# Editing a minibinder against an Actinophytocola anti-sigma factor antagonist

The target, an anti-sigma factor antagonist from Actinophytocola: MLRIRRRTVTGGVAIVSVAGEIDLVTADTFRDSLSPHLSDPTTTLLVCDLSQVEFLGCIGLSILVDARSALTARGARLSVVANNPAVLRPVTVTGLRDVLRLSPDLPAALDQSTVD

The starting binder: NDDDDDDRKEMARLLLSIVEYVAYMAPKMSKEEAEKYMKDILKRVRKEYKKEKGFEELMKFLKKMFKLILEAMDN

The predicted pose of the binder on its target:
Amino acid sequence: MLRIRRRTVTGGVAIVSVAGEIDLVTADTFRDSLSPHLSDPTTTLLVCDLSQVEFLGCIGLSILVDARSALTARGARLSVVANNPAVLRPVTVTGLRDVLRLSPDLPAALDQSTVD
Amino acid sequence: NDDDDDDRKEMARLLLSIVEYVAYMAPKMSKEEAEKYMKDILKRVRKEYKKEKGFEELMKFLKKMFKLILEAMDN
């Protein structure tokens, strides 16, 4: 099961909040939730909030990496909210921890100057 | 508390998911890069999960799948 909420905030910020499981069955739904923001030139920051995700399959990681690449190519950014083992463990074992710019909560993700 | 059952389910799903990810990534890298990436993944998985029940059987499965992916890169 995958539940997605999308909203925009002033200043070109889009937030996609995901609950449930991201795996081969739900991957297309997850990818489609990001696509409008990847192609929207007014989006300067896409925040993907995965704090309610119960499983993040590595196909979901590849979707996030591709999304980051697309945004970076036009000078926009991706931030990922992750504070749970279901997201942190797959990111750690695949070596993508620094690539995805993880933040512990939404305020931290919105403050791009604190990214380490 | 079901911590051990949850951890084992998470580990098995993660390992299958890693095979899918590596199969997706392998065409994007050289065989030598894929081999190194696979070795690094195996080390991280061992560090994270070596104490889990059934770890050795799942690790054997992961190594076998990586070998098949490498062979597919040869034809």

Every structure and outcome described here comes from computation, and no affinity has been measured.

## R44Y

R44, in the binder's second helix, rests against target V93 and hydrogen-bonds to its backbone. The tyrosine mutant is a far poorer predicted binder, so the starting design remains the incumbent. The mutant cannot be placed reliably on the target. A rigid ring probably cannot reach the backbone as a flexible arginine does.

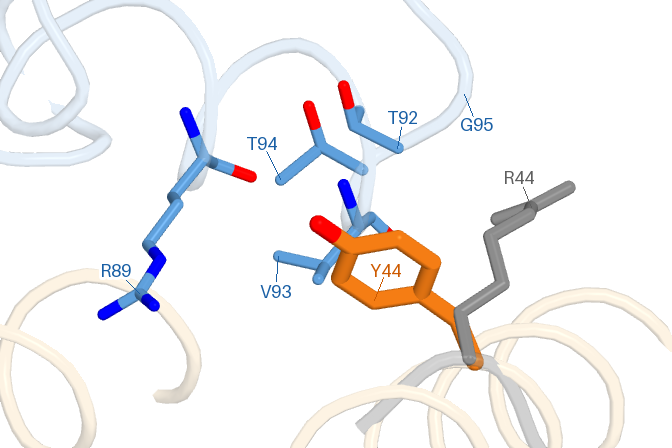
R44Y laid onto the earlier design's pose, with the old side chain gray, the new one orange, and target R89 and T92 to G95 blue. In every panel, a dashed line is a polar contact in that particular model; the text counts only contacts that most of the models share.

## I18V

I18, in the binder's first helix, lies against target V93. Shortening it to valine is computed to be favorable, and the mutant becomes the incumbent. V18 only grazes target V93 and T94, so added contact does not explain the gain. The smaller side chain may let its neighbors settle more comfortably.

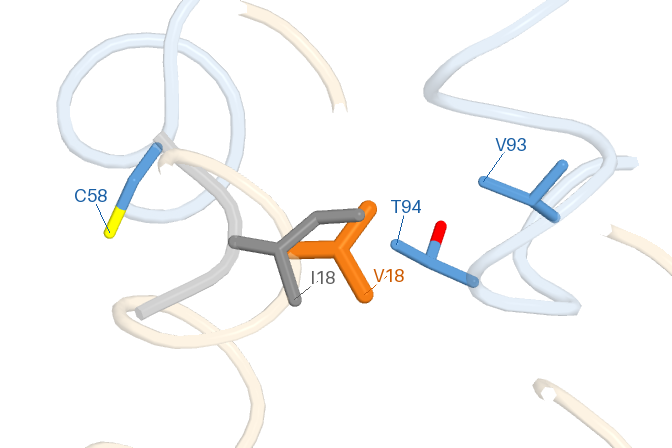
I18V with target C58, V93 and T94.

## R13Y

Binder R13, in helix 1, forms salt bridges with target E21 and D23 and leans on F55. With tyrosine here the modelled interaction gets weaker, and arginine stays. The mutant's position on the target is uncertain, plausibly because a neutral ring cannot pair with the acidic loop residues.

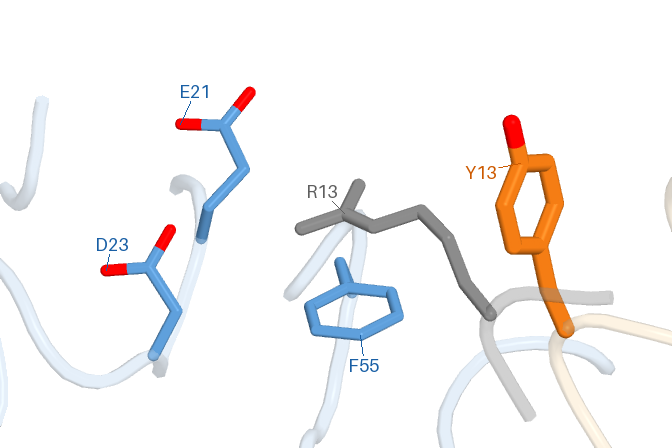
R13Y with target E21, D23 and F55.

## E48L

Binder E48, in helix 2, touches target V93. Leucine leaves predicted binding about the same and is not kept. L48 lies against target R89 instead, apparently trading one modest contact for another.

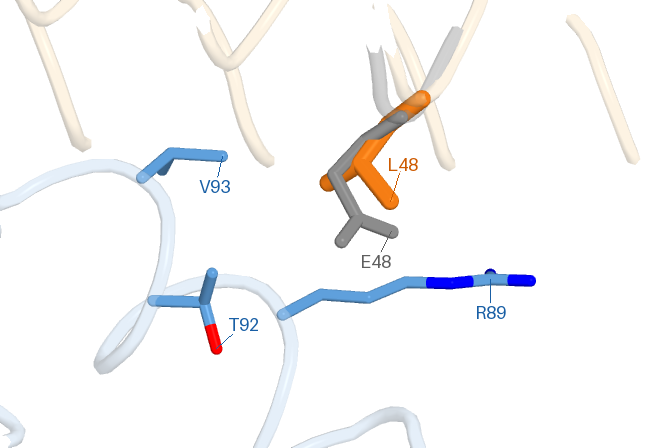
E48L with target R89, T92 and V93.

## Y21F

Binder Y21, in helix 1, sits among target C58, L61, T94 and L96. Removing its hydroxyl gives a better predicted binder, which takes over as incumbent. F21 keeps those neighbors and also reaches target S62 and V65. This largely nonpolar patch likely prefers a plain ring, since burying a hydroxyl without a partner is costly.

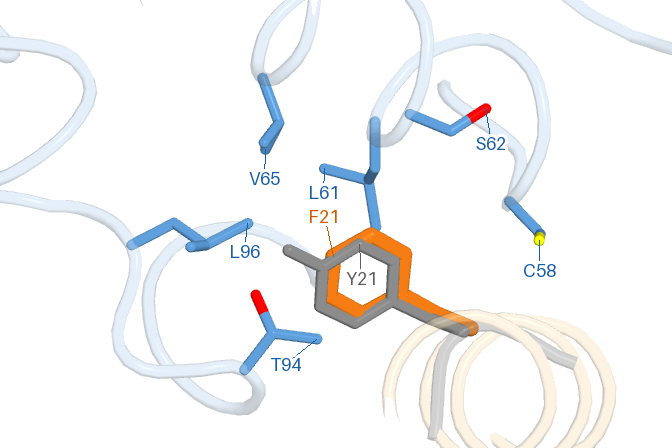
Y21F with target C58, L61, S62, V65, T94 and L96.

## L14F

Binder L14, in helix 1, contacts target R89 and P90. Phenylalanine is computed to be strongly unfavorable and is dropped. The ring retains both contacts and adds target V93, while target C58 exchanges binder E20 for S17 as a neighbor. The extra bulk may push the helix out of its best position.

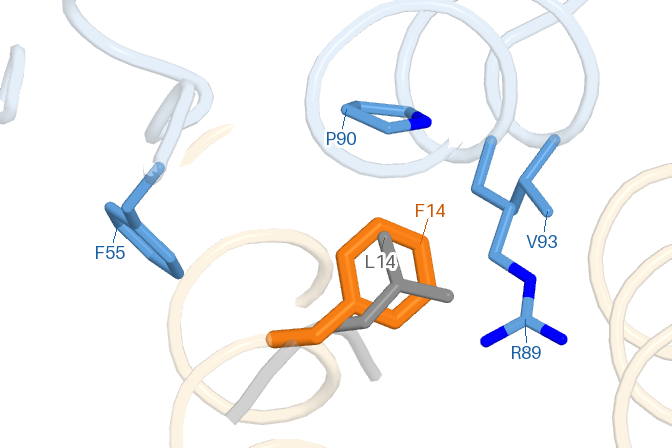
L14F with target F55, R89, P90 and V93.

## L14E

The same leucine, beside target R89 and P90, now becomes glutamate. The modelled interaction is essentially unchanged, so the incumbent stands. E14 forms a salt bridge with target R89, and binder V18 and E48 gain contact with target T94 and V93, respectively. The charge pair may simply offset the nonpolar packing given up.

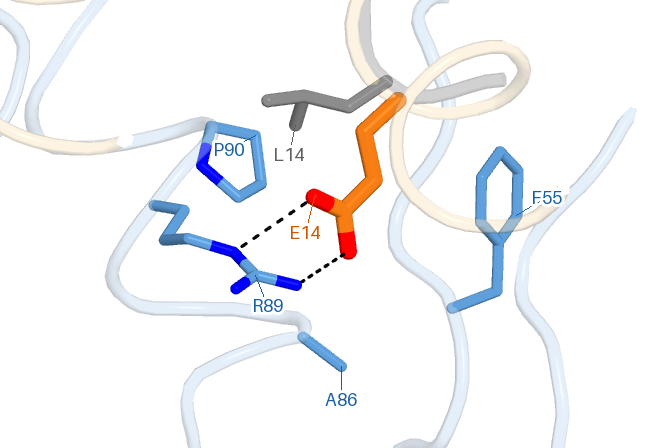
L14E with target F55, A86, R89 and P90.

## L14Y

Tyrosine replaces binder L14 next to target R89 and P90. This mutant is a much poorer predicted binder, and leucine remains. Y14 touches target F55 and P90 but leaves R89, while binder E48 meets target V93. Together with L14F, this suggests that the site has too little room for an aromatic ring.

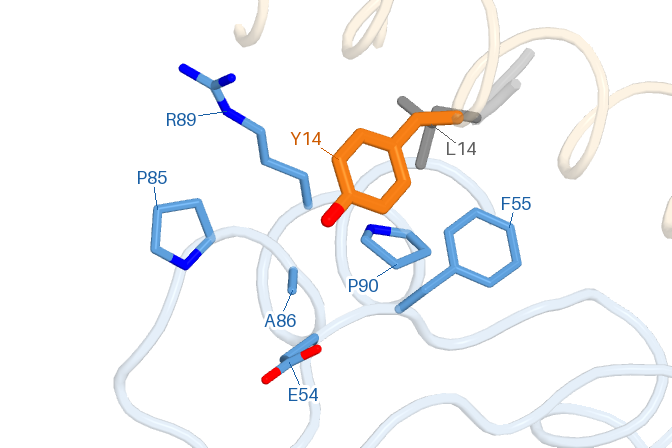
L14Y with target E54, F55, P85, A86, R89 and P90.

## Y37P

Binder Y37, in helix 2, rests on target T94 and hydrogen-bonds to its backbone. With proline the modelled interaction gets far weaker, and the edit is discarded. No dependable bound arrangement emerges. Proline removes the hydrogen-bonding side chain and tends to disrupt helices, and either effect could be responsible.

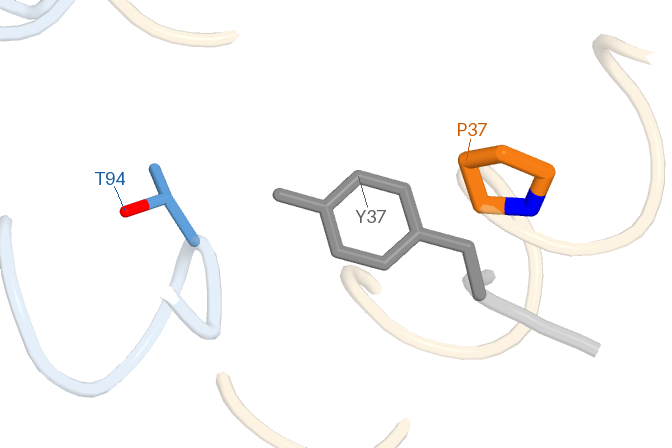
Y37P with target T94.

## S17A/I41L/E48Q

Binder S17, in helix 1, hydrogen-bonds to the backbone of target C58. In helix 2, I41 brushes target V93 and T94, and E48 brushes V93. The combination is computed to be very unfavorable, leaving the incumbent in place. The mutant has no well-defined docking position. Loss of the serine hydroxyl is a plausible cause, but the edits cannot be separated.

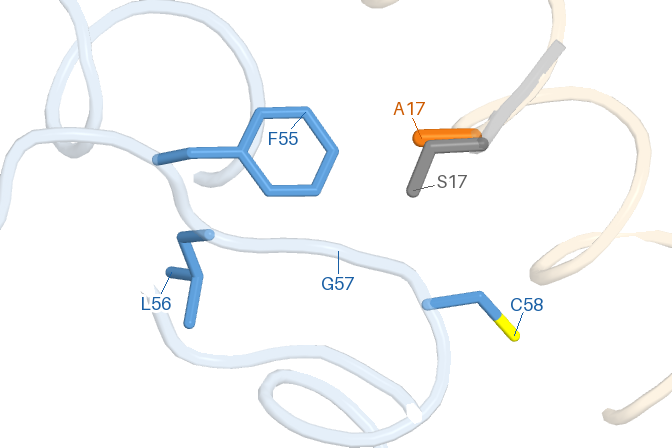
S17A with target F55, L56, G57 and C58.

## F21K

Binder F21 is surrounded by target C58, L61, S62, V65, T94 and L96. Lysine makes a far poorer predicted binder, so phenylalanine is retained. The complex is no longer modelled with confidence. A patch that favors shedding a hydroxyl is likely even less hospitable to a full charge.

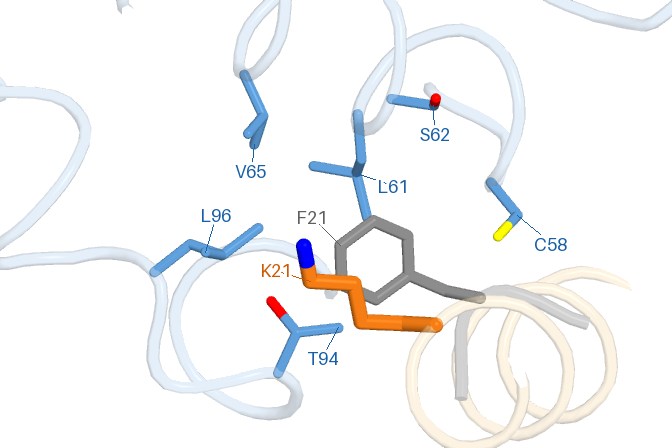
F21K with target C58, L61, S62, V65, T94 and L96.

## R44H

Binder R44, which contacts target V93 and bonds to its backbone, becomes histidine. The modelled interaction gets weaker, and the incumbent is unchanged. H44 keeps both interactions and adds a hydrogen bond to the backbone of target T92, so the contacts do not explain the loss. As with R44Y, arginine's flexibility or charge may be what is missed.

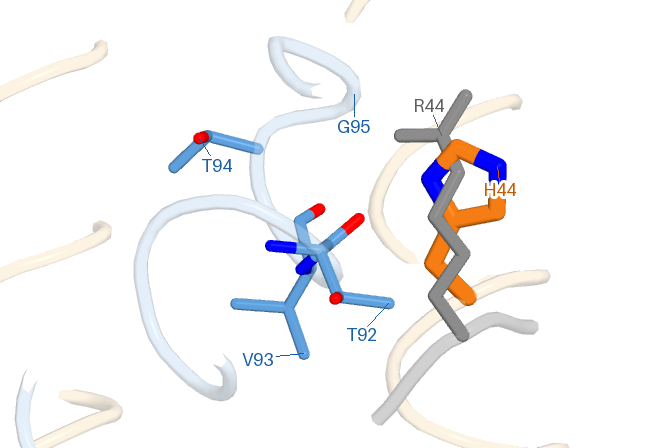
R44H with target T92, V93, T94 and G95.

## S17N/Y37G/E48D

Binder S17 and Y37 hydrogen-bond to the backbones of target C58 and T94, respectively, while E48 just reaches V93. Replacing them together is computed to be highly unfavorable, and none of the edits is kept. N17 bonds to the backbones of target L56 and C58 and touches G57, D48 skims T92 and V93, and G37 makes no lasting contact. Losing the tyrosine is a reasonable suspect, given Y37P, though this mutant does not isolate it.

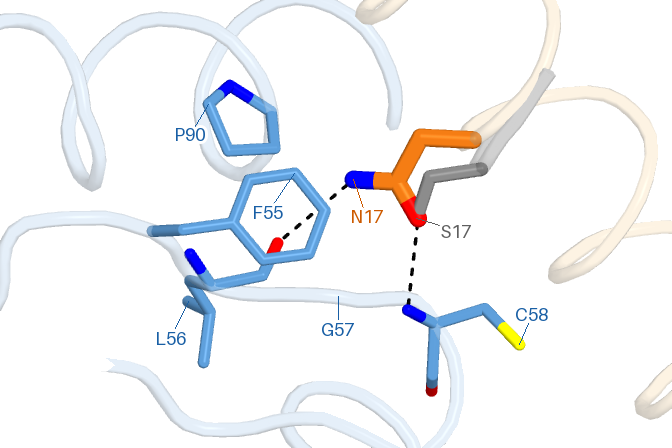
S17N with target F55, L56, G57, C58 and P90.

## L68E

Binder L68, in helix 3, has no persistent contact with the target. The glutamate mutant is a better predicted binder and becomes the incumbent. E68 also stays clear of the target, so contacts offer no explanation. An indirect effect on the binder's fold or overall charge is possible.

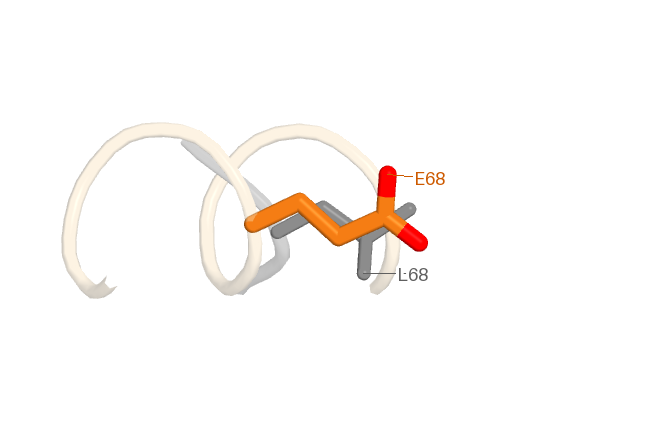
L68E, with no target residue close enough to draw.

## R13F/L14I/Y49M

Binder R13 pairs with target E21 and D23 and touches F55, L14 meets R89 and P90, and Y49, in helix 2, lies against R89. With these edits the modelled interaction gets weaker, and the incumbent stays.

F13 only grazes target F55, while I14 and M49 contact R89. Binder S17 and F21 lose their links to target C58, although S17 gains G57, E48 gains V93, and binder E52 pairs with R89. The missing arginine salt bridges may matter, as R13Y suggests, but the other edits could contribute.

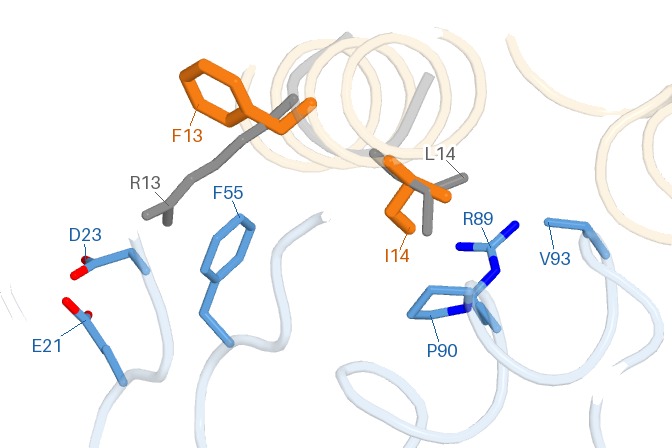
L14I and R13F with target E21, D23, F55, R89, P90 and V93.

## L14E/E20G/V45A

In the binder's first helix, L14 touches target R89 and P90, and E20 touches C58. In its second, V45 touches target V93. This set is computed to be favorable, and all three edits pass into the new incumbent.

E14 and A45 keep their predecessors' contacts, while G20 is scarcely in reach of target C58. Binder S17 moves its hydrogen bond from the backbone of target C58 to that of L56 and meets G57, and V18 settles against V93. Binder R13 releases target D23, and F21 releases C58. Since L14E alone made little difference earlier, the smaller residues may allow a better seating, but no single edit can be credited.

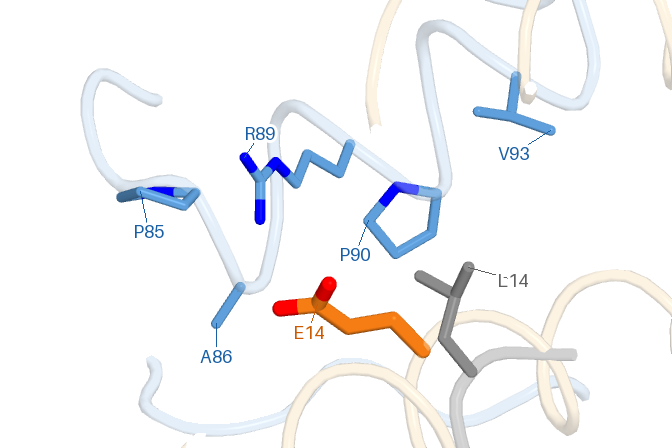
L14E with target P85, A86, R89, P90 and V93.

## E33Q/E48V/M59K

Binder E48 now lies against target T92 and V93 and has a backbone hydrogen bond with R89. Binder E33, in helix 2, and M59, in helix 3, make no sustained target contact. The modelled interaction gets stronger with these edits, and the mutant becomes the incumbent.

V48 nestles against target R89, T92 and V93, while Q33 and K59 remain off the interface. Binder E10 and E14 form salt bridges with target R89 as E52 loses its own, and I41 leaves target T94. A compact side chain at 48 may help R89 pair with helix 1. However, E48L alone changed little, and the distant edits may share in the gain.

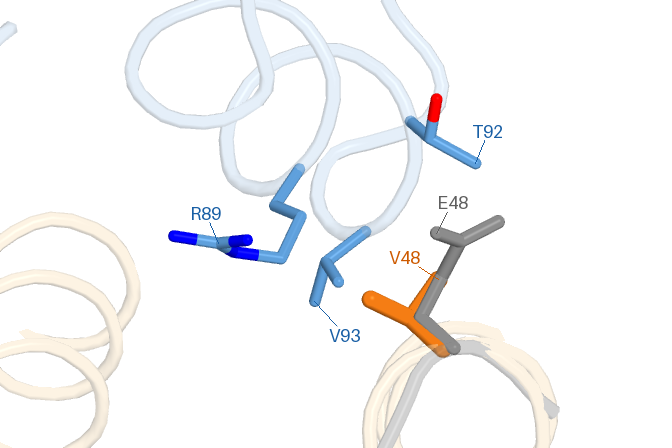
E48V with target R89, T92 and V93.

## D2P/R46E/L62M

Binder D2, R46 and L62, in helices 1, 2 and 3 respectively, have no regular contact with the target. Their replacement is computed to be about neutral and is not carried forward. The new residues also lie off the interface, which probably explains the indifference. Binder S17 regains its bond to the backbone of target C58 and I41 returns to T94, without evident benefit.

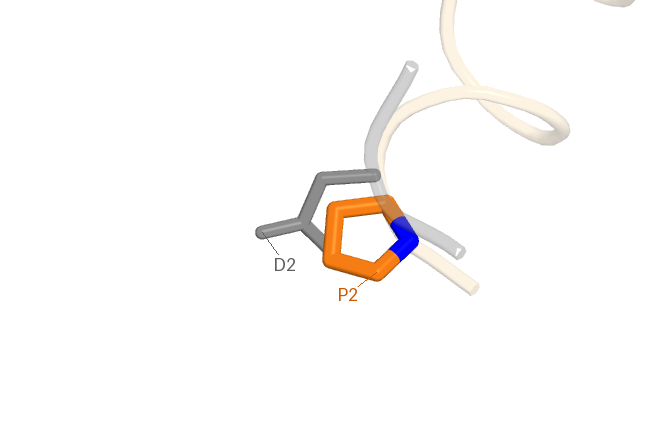
D2P, with no target residue near enough to show.

## The resulting design

The best design carries L14E/I18V/E20G/Y21F/E33Q/V45A/E48V/M59K/L68E. It is a far better predicted binder than the start, and its interface is modelled with confidence.

Its sequence: NDDDDDDRKEMARELLSVVGFVAYMAPKMSKEQAEKYMKDILKRARKVYKKEKGFEELKKFLKKMFKEILEAMDN

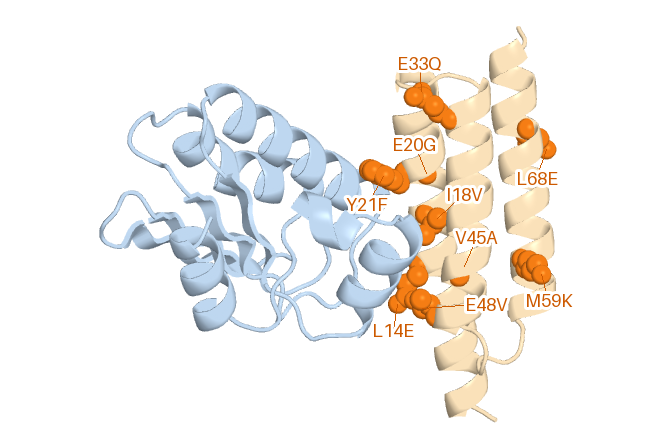
The whole final complex, with the target pale blue, the binder pale orange, and side chains that differ from the start as orange spheres.

## What this target wants

The predictions favor a nonpolar ring at binder position 21, set against target L61, V65, T94 and L96. Phenylalanine is preferred to tyrosine, and lysine is strongly disfavored. Nearby, binder Y24 touches target S62 and hydrogen-bonds to D66, though its importance is untested.

Around target V93, the models favor compact aliphatic side chains: binder V18, I41, A45 and V48. Among these, only valine at 18 is supported by a single edit. Hydrogen bonds to the target's backbone frame this packing, from binder R44 to T92 and V93, Y37 to T94, and S17 to L56. Arginine outperforms both rings tried at 44, and every mutant lacking Y37 or S17 is predicted to bind much more weakly, although S17 is only changed in combination.

Complementary charges complete the modelled interface. Binder R13 pairs with target E21 and leans on F55, while binder E10 and E14 pair with target R89, which Y49 also touches. Glutamate at 14 is tolerated but brings no predicted gain alone. The predictions argue against aromatic residues at binder positions 13, 14 and 44, lysine at 21, and proline at 37, even where a substitution adds contacts.